Biochemist: The target is a DUF2442 domain-containing protein from Pseudomonadota: MHWHVIDVHPVAPRTLAVQFKDGLNGTIRIDRAFCTGVFEALSDDHAVACARVEGGVVVWPGDLDLAPDTMYREIAHSPDRHYDVGSPRAALPSAARG

The starting binder is a nanobody of 121 residues: QVQLQESGGGLVQPGGSLRLSCAASGFTISNYIMSWVRQAPGEGREWVSSIWLGEGKTYYADSVKGRFTIARDNVKNTLYLLMDSLKSDDTAVYYCARHSLNSTVGNGVYWGQGTQVTVSS

Structure prediction before any mutation:
């Protein structure tokens, strides 16, 4: 799928540069407000920086991941190619995986 | 053609200092996010520091904050990492990286070949 992630790297605290299979690039920030429940481990800035790519998906230790299609859509439609995950104004469309 | 060439690594005692350089060619470094990333033997890559495009906001991993300084010289098109108060845990190969944003072509990140830093008594 064109929204598969092929590369992820930290570029600031809680901020990761991502590249998608079709060449789209952007940044995501993991807001601490997102880091509740199963994502609580990502409240640590170092934990966020440990992101890697598995099977086209950004993952962290503990089987945590983000929906790549949502991330792709948010980045592609952002004027600055940026997605704030867990911002009060950001959508968290985990239900969109259907 | 994009090229990144690191230099300035070496053997240093704990508490010592080094300045790493990354000479860039084929692009203007102030137009990209530039990073230092290190890799210790048998470990994964660890992000160290970044300087962002434009006015050059800088960011540091907690493990190096207060000890390391990232800087760039736009005239020489060169990225620097000034490392003070070095510890044995800082022993690693240090890589310079350029992040491609808004690109539809090729690699999202360009890497240098790395320069070895060894902190040993």

Where do they meet?

Structural biologist: Mainly along the target's stretch from H9 to P13, which meets the binder's framework and all three CDRs. CDR3 also reaches target Q19 and N25. Numbering is sequential along each chain, with no antibody scheme. Nothing here rests on binding measurements; every structure and outcome is a prediction.

Biochemist: Call the best design so far the parent. Is W to Y at position 52 likely to gain or lose affinity?

Structural biologist: It is predicted to lose affinity. In CDR2, W52 hydrogen-bonds to the target's V11 backbone and rests against V11, A12 and T15. The tyrosine design has no reliable placement; its smaller ring may be unable to supply both bond and packing.

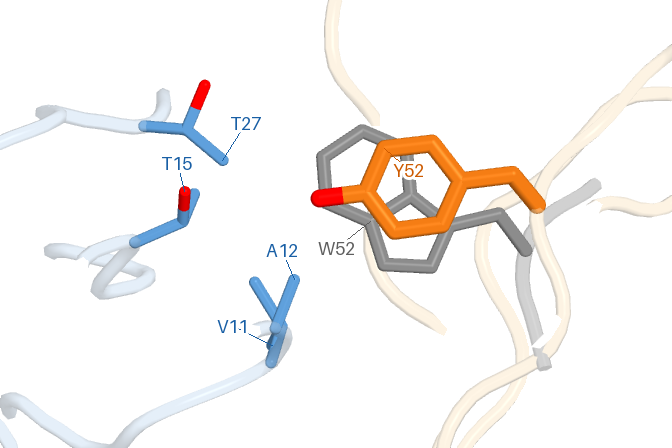
W to Y at position 52, with the old side chain gray, the new one orange, and target V11, A12, T15 and T27 blue. Dashes in these pictures mark polar contacts in a single prediction; the discussion ignores those that don't recur across predictions.

Biochemist: How does N to Y at position 107 alter the interaction?

Structural biologist: The predicted interaction is diminished. N107 in CDR3 only grazes target Q19, yet with tyrosine the binding geometry becomes uncertain. That faint contact doesn't explain the loss.

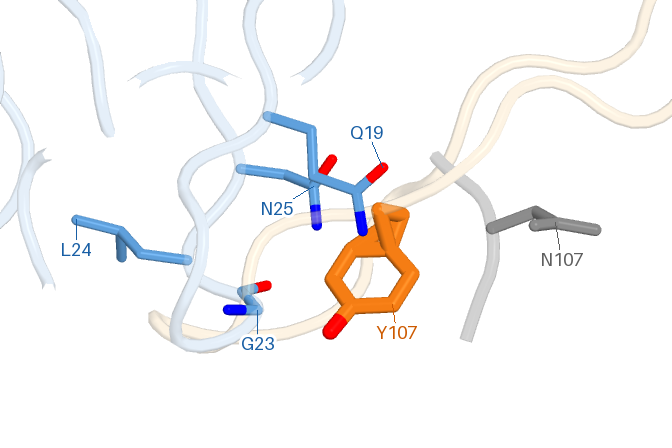
N to Y at position 107, overlaid on the parent's pose, with target Q19, G23, L24 and N25.

Biochemist: Could S to Y at position 50 weaken the interaction?

Structural biologist: Yes, weakening is expected. S50 in CDR2 lies against target V11 and hydrogen-bonds to its backbone. No convincing complex emerges with tyrosine, perhaps because a ring cannot fit where the small serine approaches the strand.

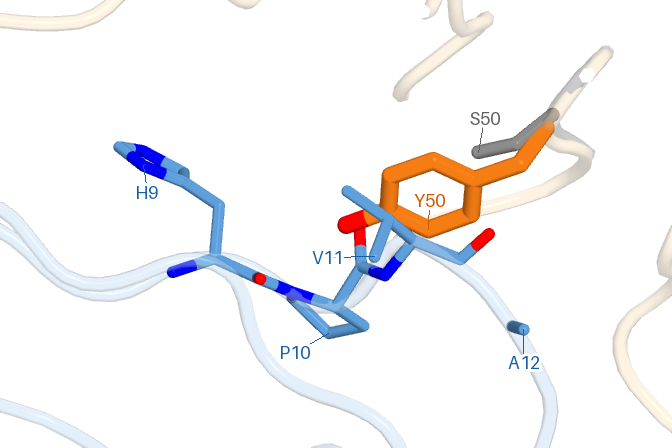
S to Y at position 50, overlaid on the parent's pose, with target H9 through A12.

Biochemist: Is the interaction likely to be reinforced by Y to T at position 59?

Structural biologist: No, it is predicted to be undermined. Y59 in CDR2 covers target A12 and P13, and the threonine design finds no dependable pose. Aromatic rings pack well against proline, and threonine probably lacks the reach.

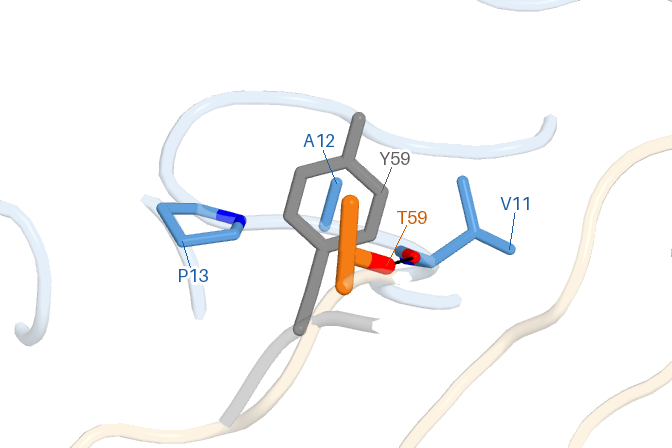
Y to T at position 59, with target V11, A12 and P13.

Biochemist: Describe the change in predicted affinity from I to H at position 33.

Structural biologist: Predicted affinity falls. I33 in CDR1 makes a nonpolar contact with target V11. Histidine leaves the placement in doubt, and its polar ring is plausibly a poorer partner for valine.

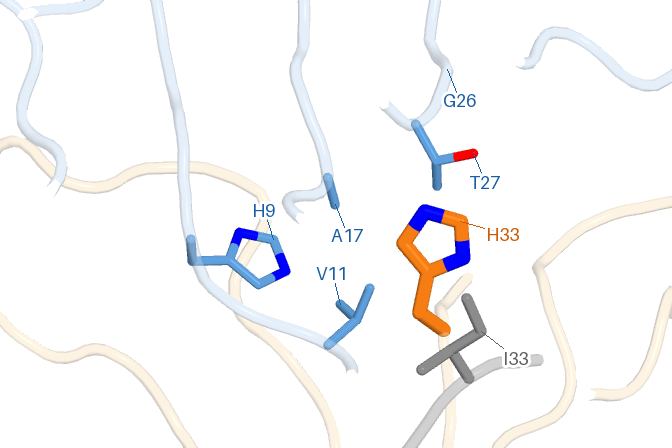
I to H at position 33, with target H9, V11, A17, G26 and T27.

Biochemist: How does Y to M at position 59 fare against the parent?

Structural biologist: It fares worse in the prediction, with no clear binding mode. Methionine is hydrophobic, but a flexible chain may not replace a flat ring over target A12 and P13.

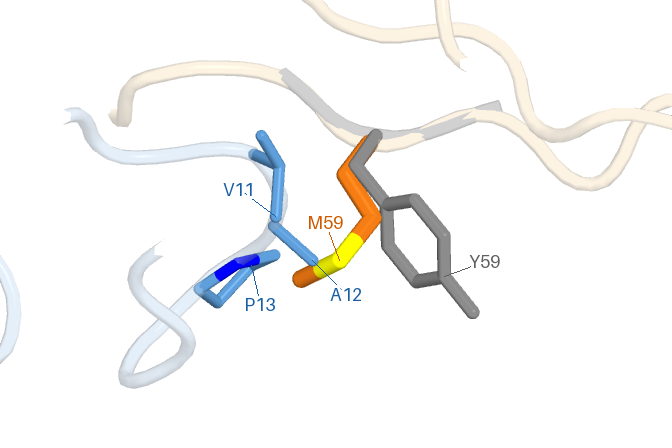
Y to M at position 59, overlaid on the parent's pose, with target V11, A12 and P13.

Biochemist: Would Y to F at position 59 gain or lose affinity?

Structural biologist: It is expected to lose affinity. Phenylalanine keeps the ring that meets target A12 and P13, yet the design cannot be placed reliably. That suggests the hydroxyl matters, although the parent's contacts don't show why.

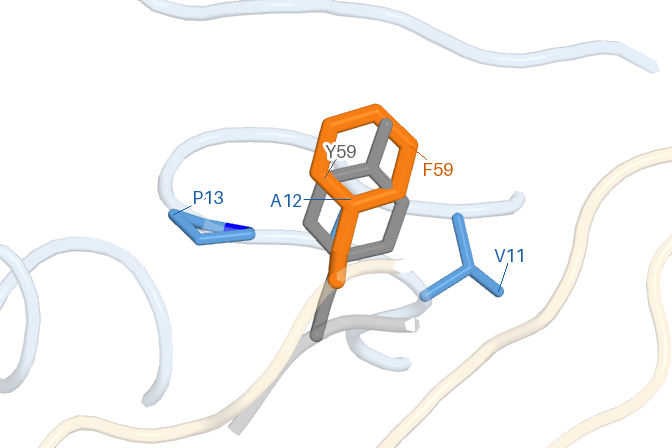
Y to F at position 59, with target V11, A12 and P13.

Biochemist: What does V to D at position 109 do to the interaction?

Structural biologist: It diminishes the modelled interaction. V109 in CDR3 leans on target H9, whereas aspartate gives no trustworthy pose. Burying a charge may be costly, and target D7 nearby could repel it.

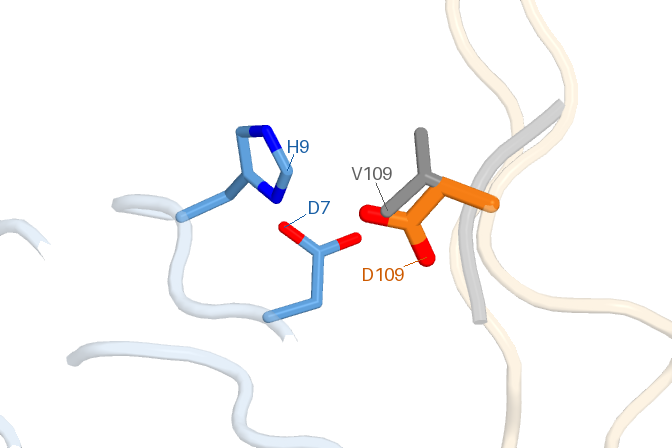
V to D at position 109, overlaid on the parent's pose, with target D7 and H9.

Biochemist: Could V to F at position 109 weaken the interaction?

Structural biologist: Unlikely; it is predicted to strengthen it. Phenylalanine keeps valine's contact with target H9 and extends to D7, so the larger, uncharged side chain probably covers more of that strand. This design becomes the parent.

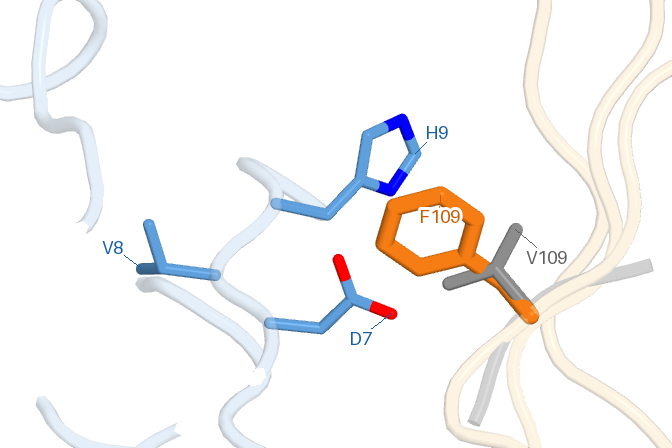
V to F at position 109, with target D7, V8 and H9.

Biochemist: Is F to R at position 109 likely to reinforce binding?

Structural biologist: No, it is expected to undermine it. The ring's packing against target D7 and H9 gives way to an uncertain pose. Arginine could in principle pair with D7, but losses with both charges suggest a preference for nonpolar packing. The binder keeps F109.

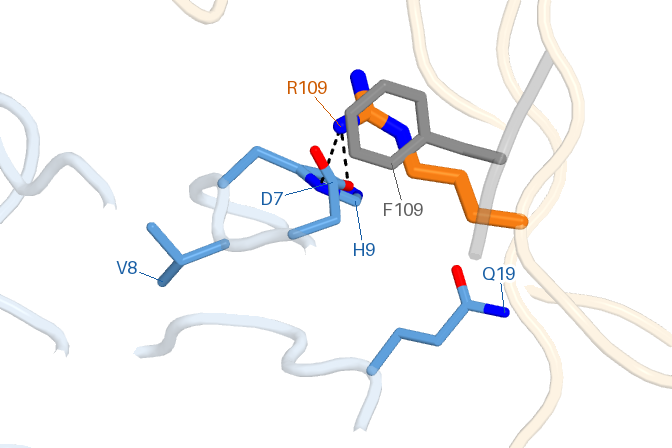
F to R at position 109, with target D7, V8, H9 and Q19.

Biochemist: How does predicted affinity change with S to Y at position 103?

Structural biologist: Predicted affinity rises sharply. S103 in CDR3 only brushes target N25, whereas tyrosine lies along target D22, G23 and L24 and hydrogen-bonds to the D22 backbone. Binder T104 also gains a backbone-to-backbone hydrogen bond with target G23 and a hydrogen bond to N25. The ring seems to anchor the loop so that its neighbour can engage too. This is the new parent.

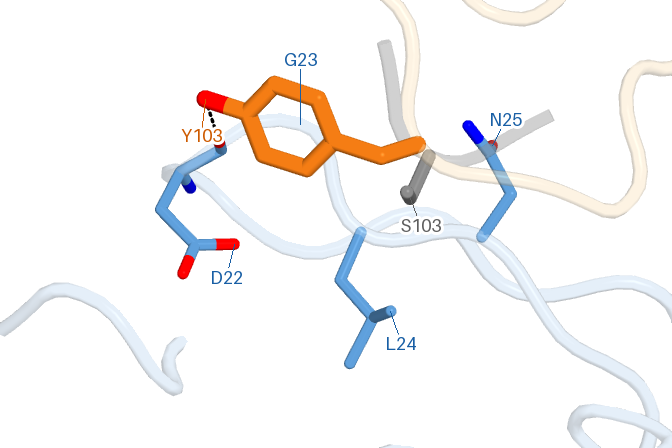
S to Y at position 103, with target D22 through N25.

Biochemist: How does N to T at position 102 compare with that parent?

Structural biologist: It is predicted to fare about equally. Either CDR3 residue hydrogen-bonds to target N25 through its own backbone, which may be why the side chain matters little. The mutation is not kept.

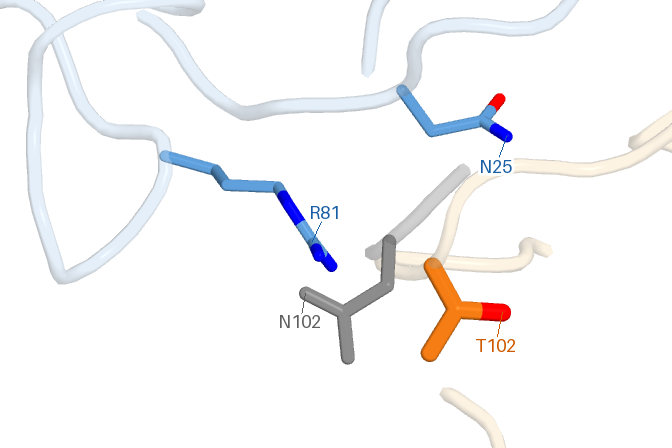
N to T at position 102, with target N25 and R81.

Biochemist: Is Y to W at position 59 likely to gain or lose affinity?

Structural biologist: A large loss is predicted. Tyrosine's fit over target A12 and P13 has no credible counterpart with tryptophan. The bulkier ring may fit poorly; as with phenylalanine, being aromatic seems insufficient.

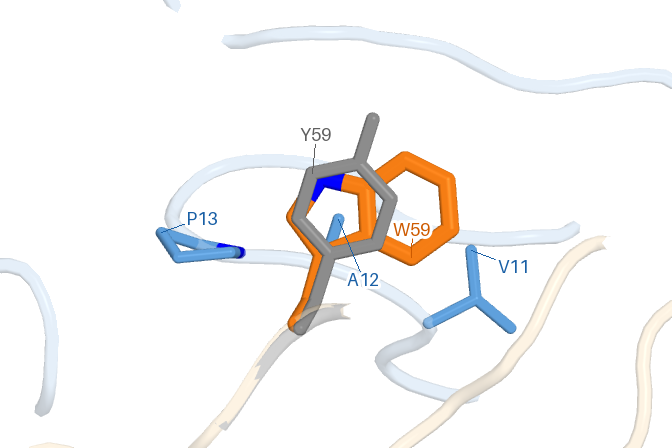
Y to W at position 59, overlaid on the parent's pose, with target V11, A12 and P13.

Biochemist: How does Y to D at position 103 alter the interaction?

Structural biologist: The computed interaction is greatly diminished. Aspartate retains only the packing against target G23, giving up D22 and L24. Binder T104 loses its hydrogen bonds to target G23 and N25, and binder G106 its backbone bond to target Q19. A short acid near target D22 may unsettle the whole loop.

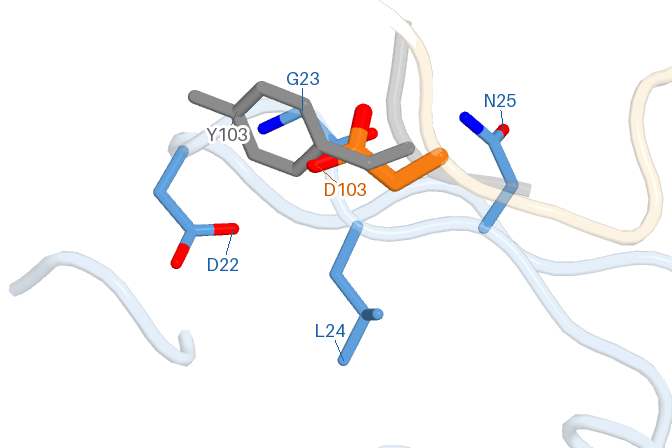
Y to D at position 103, with target D22 through N25.

Biochemist: Could N to S at position 102 weaken binding?

Structural biologist: Unlikely; predicted binding stays similar. Serine preserves the backbone hydrogen bond to target N25, as threonine does, suggesting that small polar residues are interchangeable here. The parent is unchanged.

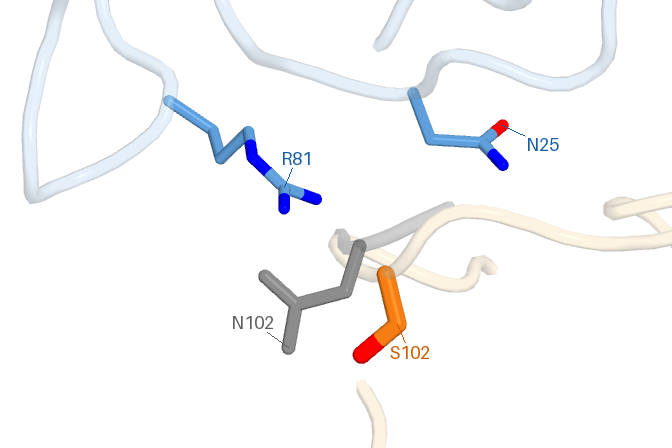
N to S at position 102, with target N25 and R81.

Biochemist: Would Y to E at position 103 reinforce the interaction?

Structural biologist: No, it is predicted to undermine it severely. Glutamate merely skims target G23 and L24, without tyrosine's bond to D22, and binder T104 loses its bond to target N25. A new contact between binder F109 and target V18 doesn't compensate. Even a longer acid apparently cannot stand in for the ring.

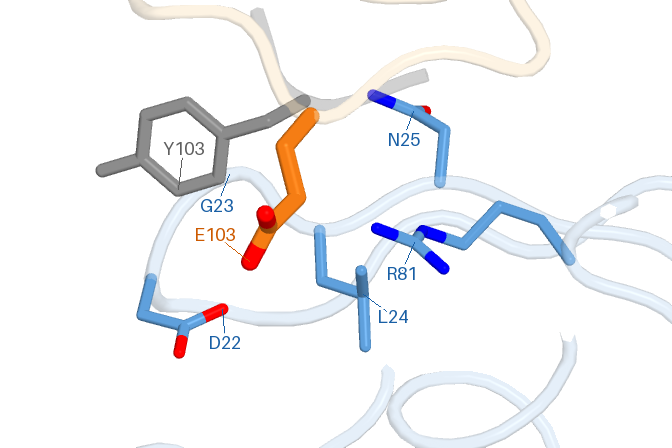
Y to E at position 103, with target D22 through N25 and R81.

Biochemist: What happens to predicted affinity with S to R at position 100?

Structural biologist: Predicted affinity falls steeply. S100 in CDR3 has only a glancing contact with target N25, and the arginine design has no well-defined pose. Crowding or repulsion from target R81 is possible, but the contacts don't settle it.

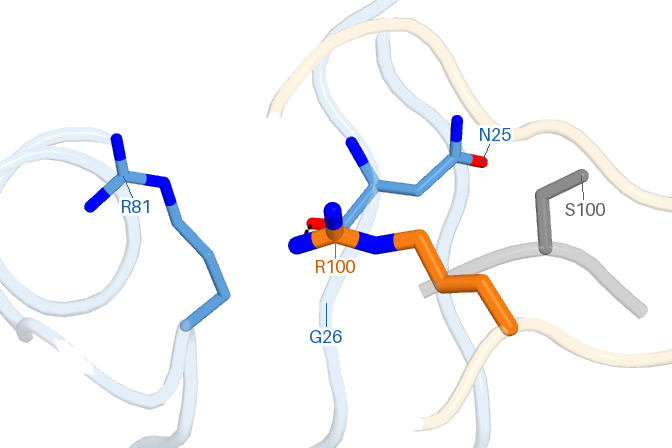
S to R at position 100, with target N25, G26 and R81.

Biochemist: How does H to F at position 99 fare against the parent?

Structural biologist: It fares better in the prediction. H99 in CDR3 touches target H9, V11 and A17; phenylalanine keeps A17 and trades the others for V18, N25 and G26. A nonpolar ring may sit more comfortably against these strands. The mutation is carried forward.

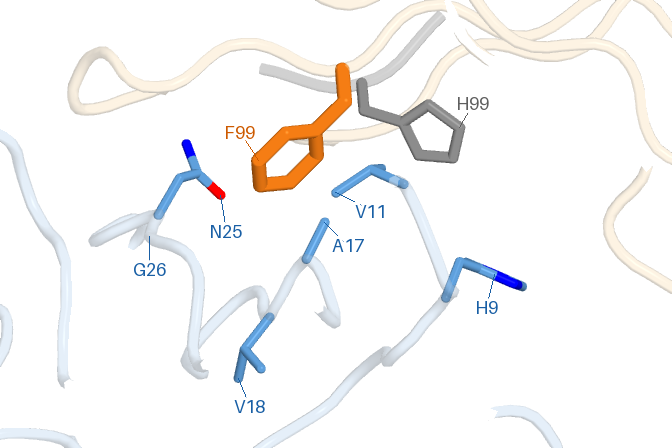
H to F at position 99, with target H9, V11, A17, V18, N25 and G26.

Biochemist: Would Y to L at position 59 gain or lose affinity?

Structural biologist: It is expected to lose a great deal. Tyrosine covers target A12 and P13, while leucine leaves the complex poorly defined. As with methionine, hydrophobicity alone seems not to be enough.

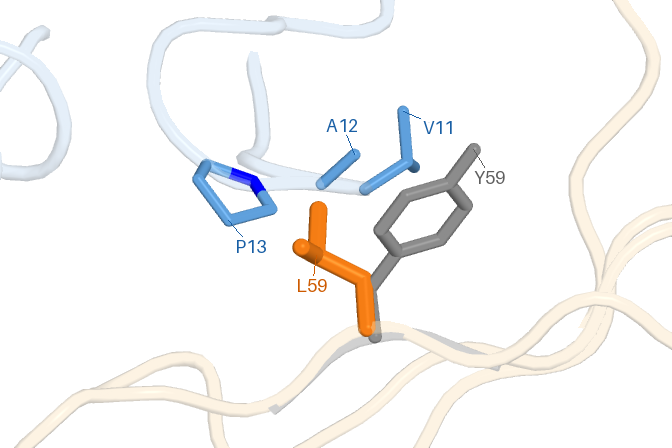
Y to L at position 59, overlaid on the parent's pose, with target V11, A12 and P13.

Biochemist: Which design comes out best overall?

Structural biologist: The one combining V to F at position 109, S to Y at position 103 and H to F at position 99. It is predicted to bind far better than the start, with a confidently modelled interface: QVQLQESGGGLVQPGGSLRLSCAASGFTISNYIMSWVRQAPGEGREWVSSIWLGEGKTYYADSVKGRFTIARDNVKNTLYLLMDSLKSDDTAVYYCARFSLNYTVGNGFYWGQGTQVTVSS

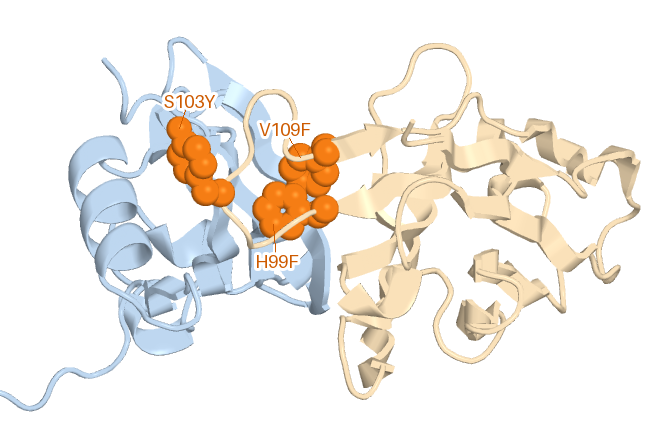
The whole final complex, with the target pale blue, the binder pale orange and the side chains that differ from the start as orange spheres.

Biochemist: What does this target want from a binder?

Structural biologist: The predictions favor aromatic side chains at three CDR3 positions. Tyrosine at 103 brings the largest gain, packing along target D22 to L24 and bonding to the backbone there. Phenylalanine suits 99, against target A17, V18, N25 and G26, and also 109, against target D7, H9 and A17. Hydrogen bonds from binder N102, T104, G106 and G108 accompany that packing.

Around target V11 to P13, they favor keeping the binder's nonpolar I33, small S50, and aromatic W52 and Y59; no replacement tried matches tyrosine at 59. The binder's framework residues R45, W47 and W111 also make contact, but their preferences are untested.

Binder position 102 tolerates threonine or serine. The predictions argue against acids at 103, either charge at 109, arginine at 100, and tyrosine at 50 or 107, so an added ring seems to help only where the target offers a surface that fits it.